# Swapping side chains on a nanobody against a Bacillus DUF1934 protein

The target, a DUF1934 domain-containing protein from Bacillus, or possibly one domain of it: MPPRQTEQIPVTIQIKTVIQQGDDTETYRLTAFGQYQQTATAAYLRYEEVMDGDVGNVKTTIKVSETETLILRNGAVKMRMVLRPGIEVSGTYHSPHGIMETVITAQEIDHSFNGQTNEGIINLTYDLNVQGTLAGTYHLEIKFKEEQI

The starting nanobody (VHH): QVQLVESGGGSVQAGGSLRLSCAASGNVDHLLIMGWFRQGPGKEREGVASILTDDGRAYYTDSVKGRFTISQDNAKNTIYLQMNSLKPEDTAMYFCAGGEDFWGDLLSESNFDYWGRGTQVTVSS

Backbone model:
């Protein structure tokens, strides 16, 4: 039998995304179910979501390490975002409409986990530029807790 | 883009040892998992061993546990497979693989985006 990851904690995840562009503010909320895992060097949060409008499913991995946060999305879209506080990081966004160049500048990255309650939070704040245009400032509040059966 | 180049294959008698190497180049920072797969004559390709690049945690298929060891050298972006106590059934083309993410079974091909061309290992009786 191939080995599996046995140290994962099944979690319920609540994500609040606030996008600011000029005077416009948009707020999105998502509830998802996934897995939380800590390694010696990083914390991983993994979940799958169904995109609106029959776009399809997207698997998301958020890896928080000491020096950076990595967001991977794969499925109906493909994206690799690297967040390093105060540093511009180039990337790509693959959609049905083509590949777009991205530049991400992170402002804030926070992560905490309470091992007694198996609850945690990840806060991310970053600027996203797409094809040279500021798409917005993103504030993600990601709350998760061990799934109750 | 990531390129993977295997080396160290060859012929050996049963009970012998070989060490495979796989050098990664290109966007190697993208790799969260690396591994070794093999394909024997007339068989499907199967996972042999995998390693998580950030902390070196290793996983093995049952038939090689205690005989094979996967390891990494982060400074050189290289992984190794030390193969001891080789058996004729270990004869296969061995492939290095790398993945940008990992989910579920860490020896599943679905975790691996980049593949080497392979190196032949032949174990004679």
């Amino acid at each position: 039998m191939p080995p599996r990851q046995t140290e994962q904690i099944p979690v319920t995840i609540q994500i609040k995304t606030v996008i600011q562009q000029g005077d416009d503010t948009e707020t999105y909320r998502l509830t998802a179910f996934g897995q939380y895992q800590q390694t010696a060097t990083a914390a991983y949060l993994r979940y799958e979501e169904v995109m609106d409008g029959d776009v399809g499913n997207v698997k998301t991995t958020i890896k928080v390490s000491e020096t950076e946060t990595l967001i991977l999305r794969n499925g109906a879209v493909k994206m690799r975002m690297v967040l390093r506080p105060g540093i511009e990081v180039s990337g790509t966004y693959h959609s049905p409409h083509g590949i777009m160049e991205t530049v991400i500048t992170a402002q804030e990255i926070d992560h905490s986990f309470n091992g007694q309650t198996n609850e945690g939070i990840i806060n991310l704040t970053y600027d996203l530029n797409v094809q040279g245009t500021l798409a917005g400032t993103y504030h993600l509040e990601i709350k998760f807790k061990e799934e109750q059966i | 883009q990531v390129q993977l180049v295997e080396s160290g294959g060859g012929s050996v008698q049963a009970g012998g040892s070989l060490r495979l190497s796989c050098a990664a180049s290109g966007n190697v920072d993208h790799l969260l998992i690396m591994g070794w797969f093999r394909q024997g004559p007339g068989k499907e390709r199967e996972g042999v061993a995998s390693i998580l690049t950030d902390d070196g945690r290793a996983y093995y298929t049952d038939s090689v546990k205690g005989r094979f060891t996967i390891s990494q050298d982060n400074a050189k972006n290289t992984i190794y497979l030390q193969m001891n106590s080789l058996k004729p059934e270990d004869t296969a083309m061995y492939f290095c693989a790398g993945g940008e993410d990992f989910w579920g079974d860490l020896l599943s091909e679905s975790n691996f985006d980049y593949w080497g061309r392979g190196t032949q290992v032949t174990v004679s009786s």

The site lies mostly on target strands, where Tyr44, Thr61, Leu70 and Leu72 sit among the positively charged Arg46, Lys59, Lys63 and Arg80. A target loop from Thr39 to Ala42 also contributes. Numbering is sequential along each chain and follows no antibody scheme.

Every structure and outcome here is computed, and none has been checked by experiment. Each round makes one or more swaps in the template, the best binder so far, whose binding loops are CDR1, CDR2 and CDR3.

## Round 1

Binder Asp55, in CDR2, grazes target Thr39, Ala40 and Thr41. What does D55I do?

Predicted binding is far weaker, and the variant cannot be placed reliably on the target. A branched hydrocarbon may be a poor neighbor for this loop's hydroxyl and backbone groups. The starting design remains the template.

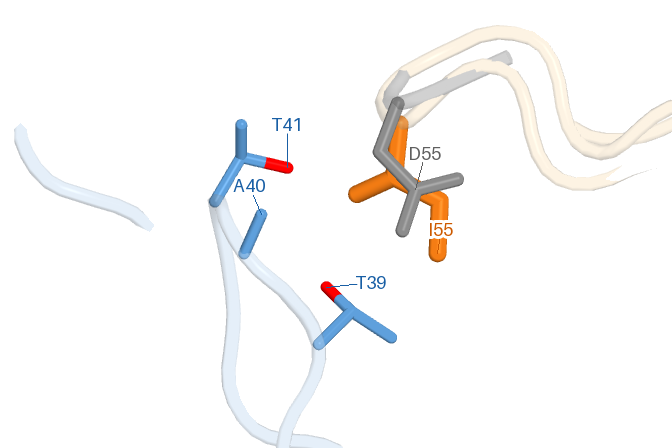
D55I laid onto the template's pose, with the old side chain gray, the new one orange, and target Thr39, Ala40 and Thr41 blue. Each close-up shows one of several predicted models, with close polar atoms joined by dashes; a bond that most other predictions lack is treated as absent in the text.

## Round 2

In CDR1, His30 hydrogen-bonds to and rests against target Arg80. In CDR3, Asp101 forms a salt bridge with target Arg46, hydrogen-bonds to Thr61 and touches Leu72, while binder Leu106 and Leu107 lack steady contacts. How does H30F/D101V/L106I/L107F fare?

It brings a large predicted loss, with no dependable pose. Removing polar contacts at positions 30 and 101 is a plausible cause, but no swap is isolated.

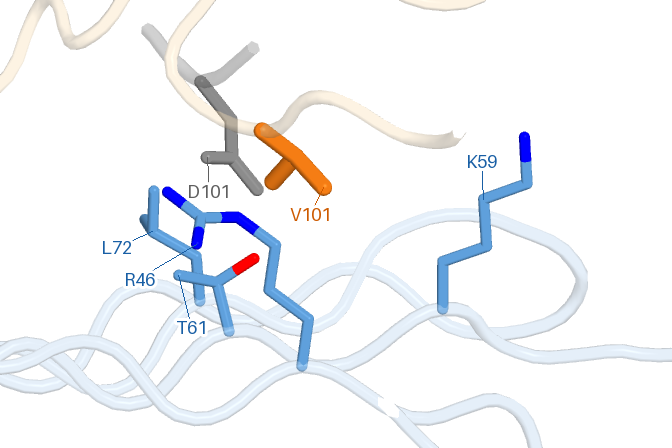
D101V with target Arg46, Lys59, Thr61 and Leu72.

## Round 3

Tyr59, in CDR2, has no lasting contact with the target. What follows from Y59N?

Predicted affinity is about the same. Asn59 finds no steady partner either, suggesting that the position contributes little here. The template keeps tyrosine.

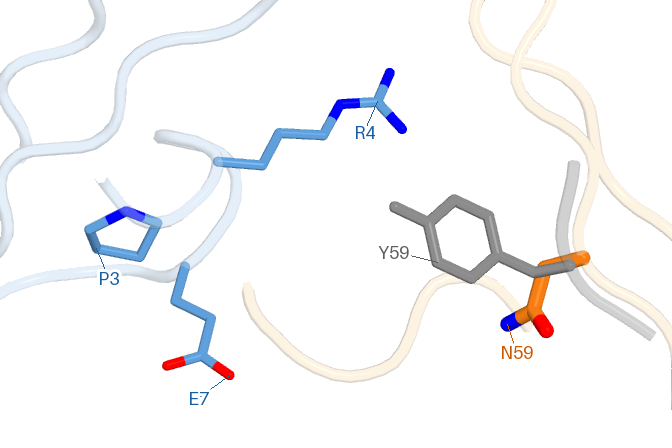
Y59N with target Pro3, Arg4 and Glu7.

## Round 4

Asp105, in CDR3, makes no steady target contact. What happens with D105Q?

Predicted affinity increases, and the variant becomes the template. Gln105 lies against Pro2 and Arg4, near the target's N-terminus. The longer, neutral side chain may help by reaching this segment, or the benefit may come from removing aspartate.

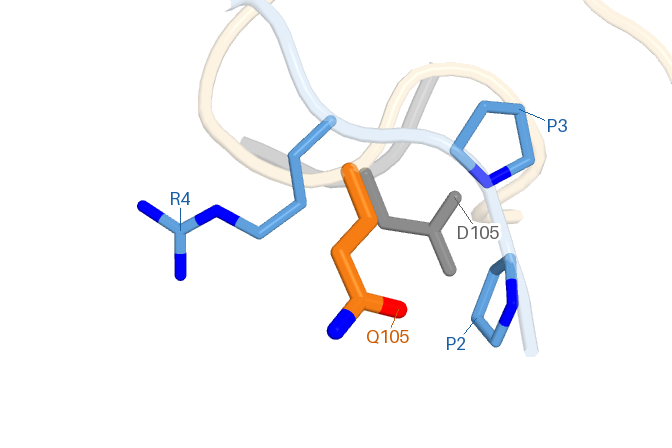
D105Q with target Pro2, Pro3 and Arg4.

## Round 5

In CDR3, Phe102 packs against target Gln5, Tyr44 and Arg46, and has a backbone hydrogen bond to that arginine. What is the effect of F102W?

Predicted affinity is much lower, and no trustworthy complex emerges. The larger ring may be hard to accommodate with the rest of CDR3 as it stands, though there are no contacts to confirm this.

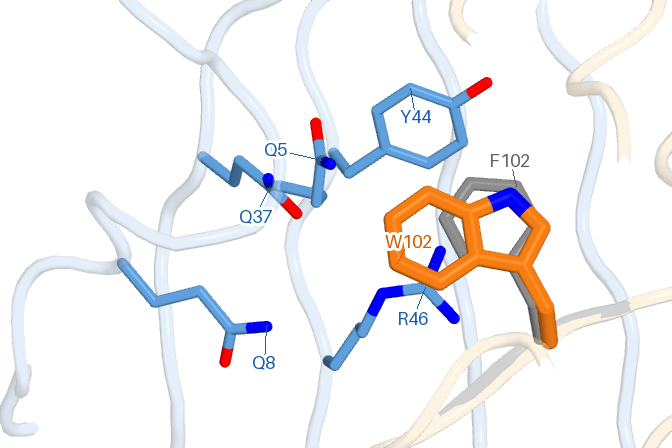
F102W with target Gln5, Gln37, Tyr44 and Arg46.

## Round 6

Trp103, in CDR3, lies across target Arg46, Tyr47 and Lys59 and hydrogen-bonds to Thr61. Where does W103Q lead?

This single swap causes a large predicted loss and leaves the binder's placement uncertain. Glutamine can still form hydrogen bonds, so what it probably lacks is the broad ring that covers the long target side chains.

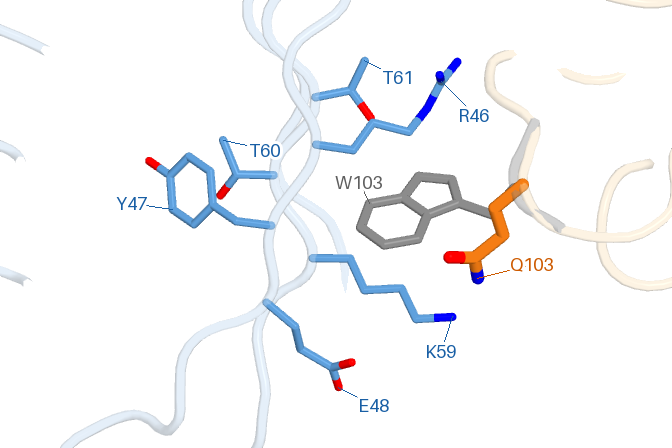
W103Q overlaid on the template's pose, with target Arg46, Tyr47, Lys59 and Thr61.

## Round 7

In CDR1, His30 leans on target Arg80, while binder Leu31 has no steady partner. CDR2's Arg57 brushes target Gln37, and CDR3's Leu106 touches target Gln5 and hydrogen-bonds backbone to backbone with Pro3. What comes of H30F/L31I/R57S/L106T?

Predicted binding is much weaker, without a reliable pose. H30F also appears in round 2, which casts suspicion on it, but both rounds change position 106 too.

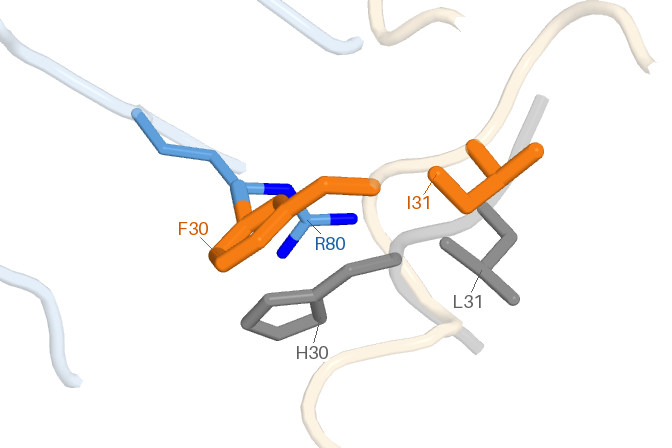
H30F and L31I with target Arg80.

## Round 8

Binder Arg57 grazes target Gln37, and CDR3's Gly104 grazes target Gln5. Binder Asp101 engages target Arg46, Thr61 and Leu72, and binder Leu106 meets target Pro3 and Gln5. How does R57G/D101S/G104P/L106I compare?

Predicted affinity decreases sharply, and the pose is unresolved. Serine may fall short of aspartate's partners, and proline may forbid a bend that glycine allows, but the effects cannot be separated.

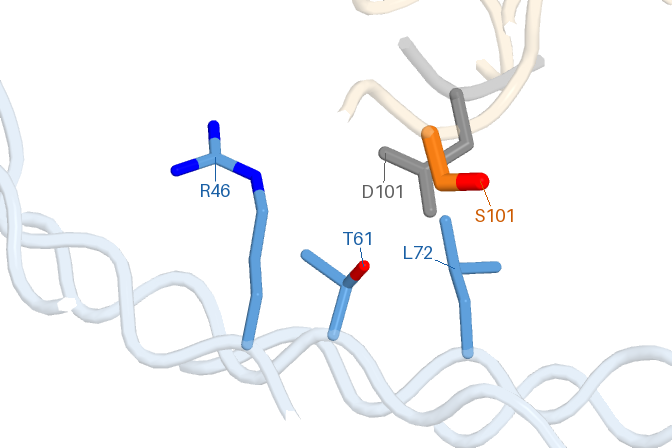
D101S with target Arg46, Thr61 and Leu72.

## Round 9

Glu100, in CDR3, only just reaches target Leu72 and Lys78. What does E100D change?

The predicted loss is large, and no convincing pose remains. Such light contacts do not explain it. Since the charge is retained, one possibility is that a carboxylate closer to the backbone disturbs the shape of CDR3.

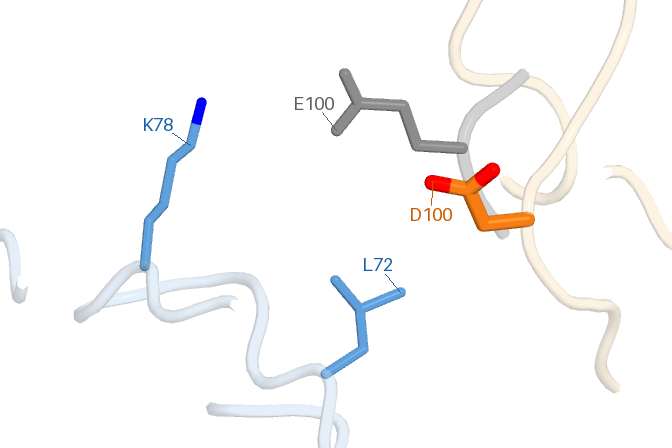
E100D with target Leu72 and Lys78.

## Round 10

In CDR2, Asp54 hydrogen-bonds to target Thr41 and Tyr44 and forms a salt bridge with Lys63, while binder Tyr59 now touches target Pro3. Binder Asp101 and Phe102 together cover target Gln5, Tyr44, Arg46, Thr61 and Leu72. What results from D54V/Y59R/D101N/F102Y?

Predicted affinity is far lower, with no credible placement. Removing two negative charges and adding a positive one probably suits this basic surface poorly, although no single swap can be blamed.

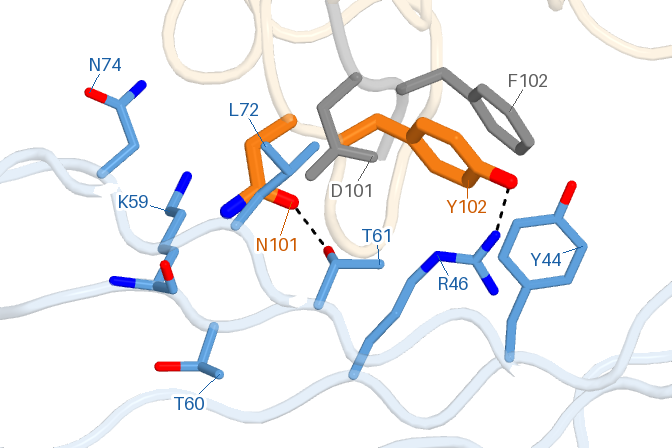
F102Y and D101N with target Tyr44, Arg46, Thr61 and Leu72.

## Round 11

Leu32, in CDR1, lightly contacts target Lys63, Leu70 and Leu72. How does L32W turn out?

Predicted binding becomes far weaker, and the complex cannot be modelled with confidence. Tryptophan may be too bulky for the space between CDR1 and the target strands.

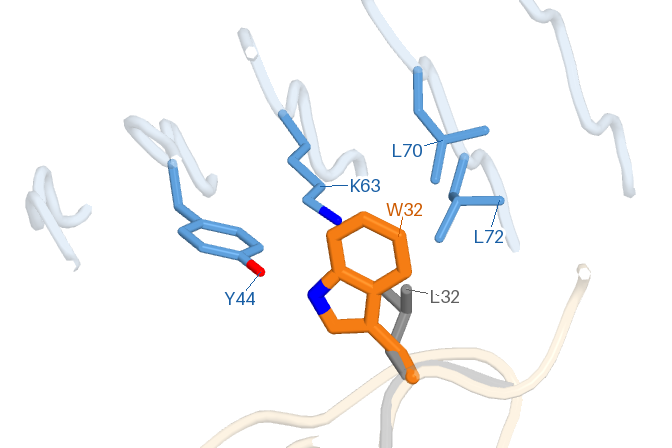
L32W laid onto the template's pose, with target Tyr44, Lys63, Leu70 and Leu72.

## Round 12

Within CDR3, Phe102 sits against target Gln5, Tyr44 and Arg46, and Gln105 against target Pro2 and Arg4. Binder Phe112 and Asp113 have no steady contacts. What does F102W/Q105P/F112Y/D113E do?

The result is a predicted gain, and all four swaps enter the template. Trp102 packs against target Gln37, Tyr44 and Arg46, keeping the backbone hydrogen bond to Arg46. Binder Pro105 and Tyr112 have no steady partners, and Glu113 skims target Asn74.

F102W alone gives a large predicted loss in round 5, so its companions matter. Proline might set the loop in a shape that accepts tryptophan, but no variant tests that separately.

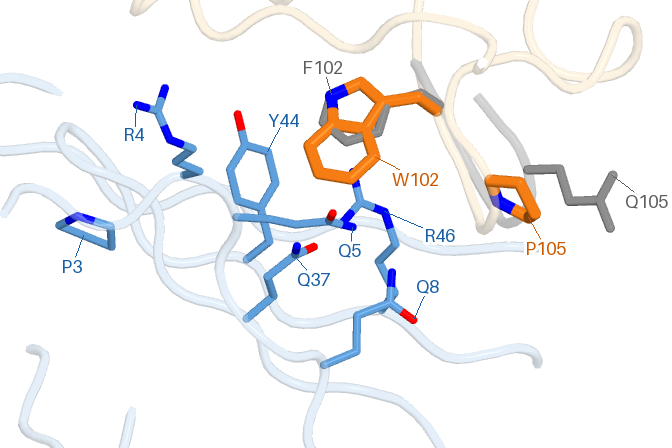
F102W and Q105P with target Arg4, Gln5, Gln37, Tyr44 and Arg46.

## Round 13

Arg57, in CDR2, now brushes target Arg4, Gln5 and Thr6. What follows from R57Q?

Predicted binding is stronger, and the swap is carried forward. Gln57 grazes target Thr39, and binder Asp55 gains packing against target Ala40. Meanwhile, binder Asp54 loses its hydrogen bond to target Tyr44, and binder Asp101 its salt bridge with target Arg46. Shedding a positive charge near target Arg4 may let CDR2 settle against the target loop.

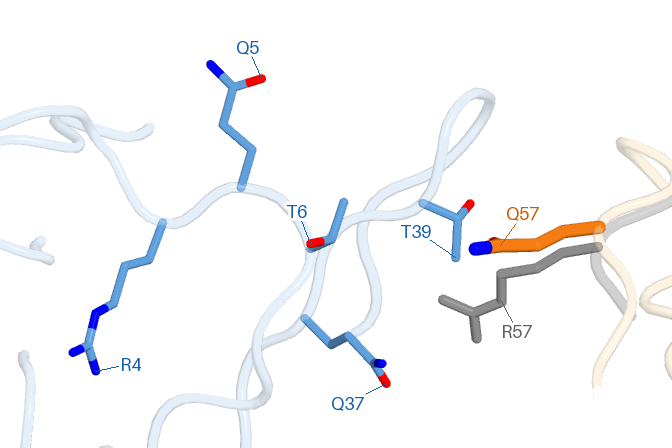
R57Q with target Arg4, Gln5, Thr6, Gln37 and Thr39.

## Round 14

Binder Asp54 bonds with target Thr41 and Lys63. In CDR3, Glu100 skims target Leu72 and Lys78, Asp101 meets target Thr61 and Leu72, and Trp102 covers target Gln37, Tyr44 and Arg46. How does D54Y/E100L/D101L/W102A fare?

Predicted affinity decreases greatly, and no pose is dependable. Three carboxylates and a large ring disappear together, so both polar pairing and packing probably suffer.

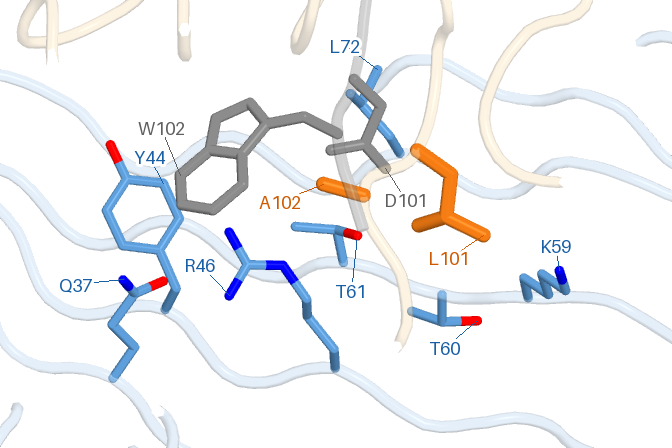
D101L and W102A with target Gln37, Tyr44, Arg46, Thr61 and Leu72.

## Round 15

In this template, CDR1's Leu32 rests on target Leu70. What happens with L32M?

Predicted affinity is lower, so leucine stays. Met32 contacts target Tyr44 and Lys63 instead of Leu70. Together with round 11, this suggests that compact, branched leucine fits the nonpolar spot better than a longer or bulkier side chain.

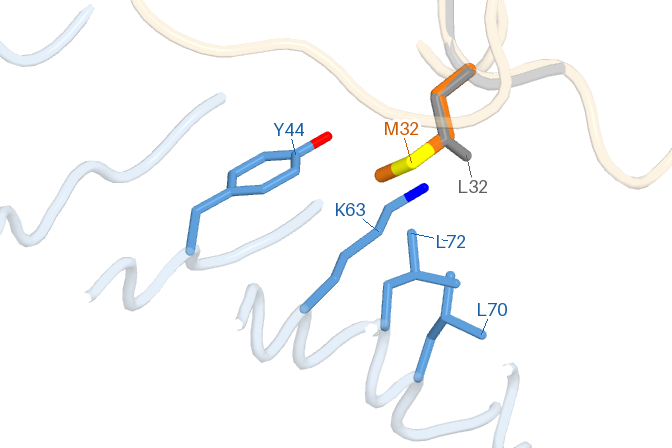
L32M with target Tyr44, Lys63, Leu70 and Leu72.

## Round 16

Binder Leu32 touches target Leu70, and binder Glu100 grazes target Leu72 and Lys78. In CDR2, Leu52 brushes target Thr39, while Asp55 lies against target Ala40 and Thr41, hydrogen-bonding to the alanine's backbone. Where does L32I/L52Y/D55I/E100I lead?

A large predicted loss follows, with the placement uncertain. D55I is a likely contributor, since it is unfavorable alone in round 1 and its side chain cannot hydrogen-bond, but the other swaps may add to the cost.

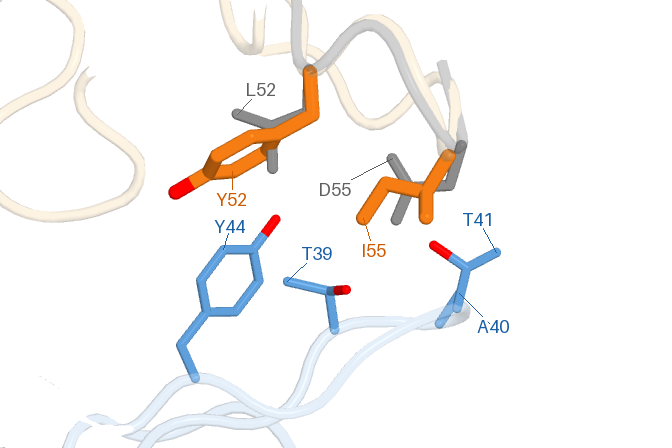
D55I and L52Y overlaid on the template's pose, with target Thr39, Ala40, Thr41 and Tyr44.

## Round 17

Binder His30 hydrogen-bonds to target Arg80, and binder Asp54 pairs with target Thr41 and Lys63. In CDR3, Glu100 just reaches target Leu72 and Lys78, while Trp102 lies on target Gln37, Tyr44 and Arg46. What comes of H30Y/D54N/E100I/W102T?

Predicted binding is far weaker, and no reliable complex appears. Asparagine cannot keep the salt bridge and threonine offers much less surface than tryptophan, either of which could contribute.

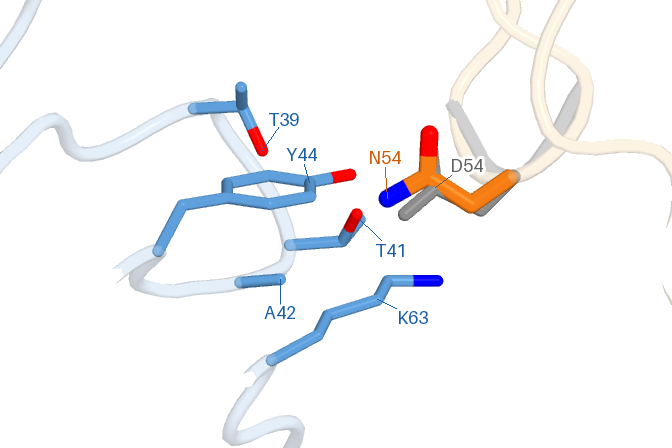
D54N laid onto the template's pose, with target Thr41, Tyr44 and Lys63.

## Round 18

Asp29, in CDR1, makes glancing contact with target Arg80. What is the effect of D29N?

Predicted affinity is essentially unchanged, and the template stays. Asn29 touches target Arg80 just as lightly, so the charge here seems to matter little.

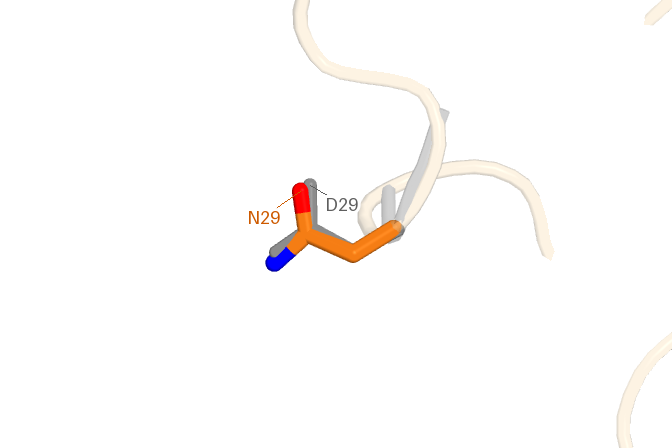
D29N, with no target residue near enough to be drawn.

## What this target wants

The best design comes from round 13: QVQLVESGGGSVQAGGSLRLSCAASGNVDHLLIMGWFRQGPGKEREGVASILTDDGQAYYTDSVKGRFTISQDNAKNTIYLQMNSLKPEDTAMYFCAGGEDWWGPLLSESNYEYWGRGTQVTVSS

It differs from the start by R57Q/F102W/D105P/F112Y/D113E. Its predicted binding is far stronger, and its interface is modelled with confidence.

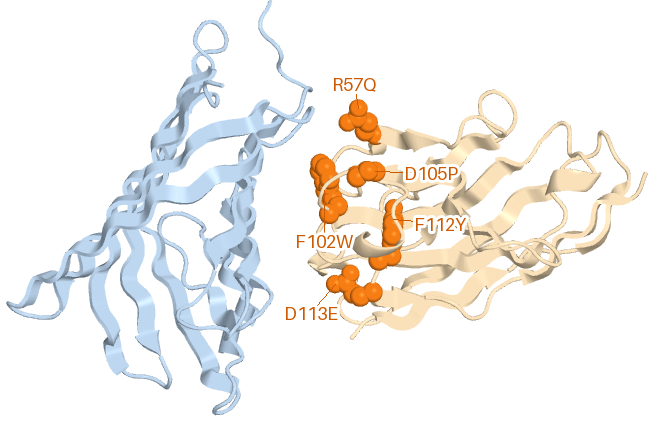
The final complex, with the target pale blue, the binder pale orange, and side chains that differ from the start as orange spheres.

The predictions favor aromatic rings at binder positions 102 and 103, spread over target Tyr44, Arg46, Tyr47 and Lys59. Tryptophan is preferred to glutamine at 103, while the choice of phenylalanine or tryptophan at 102 depends on the rest of CDR3.

Around these rings, the favored design keeps polar side chains: Asp54 for target Thr41 and Lys63, Asp55 for the target backbone at Ala40, Asp101 for target Thr61, and His30 for target Arg80. Of these, only Asp55 is tested alone. The predictions also favor leucine at binder position 32, against target Leu70, glutamate over aspartate at 100, and glutamine over arginine at 57.

They argue against replacing the binder's interface aspartates with hydrophobic residues, removing its CDR3 rings at 102 and 103, or enlarging position 32. Even lightly touching positions, such as 55 and 100, can carry a large predicted cost when changed.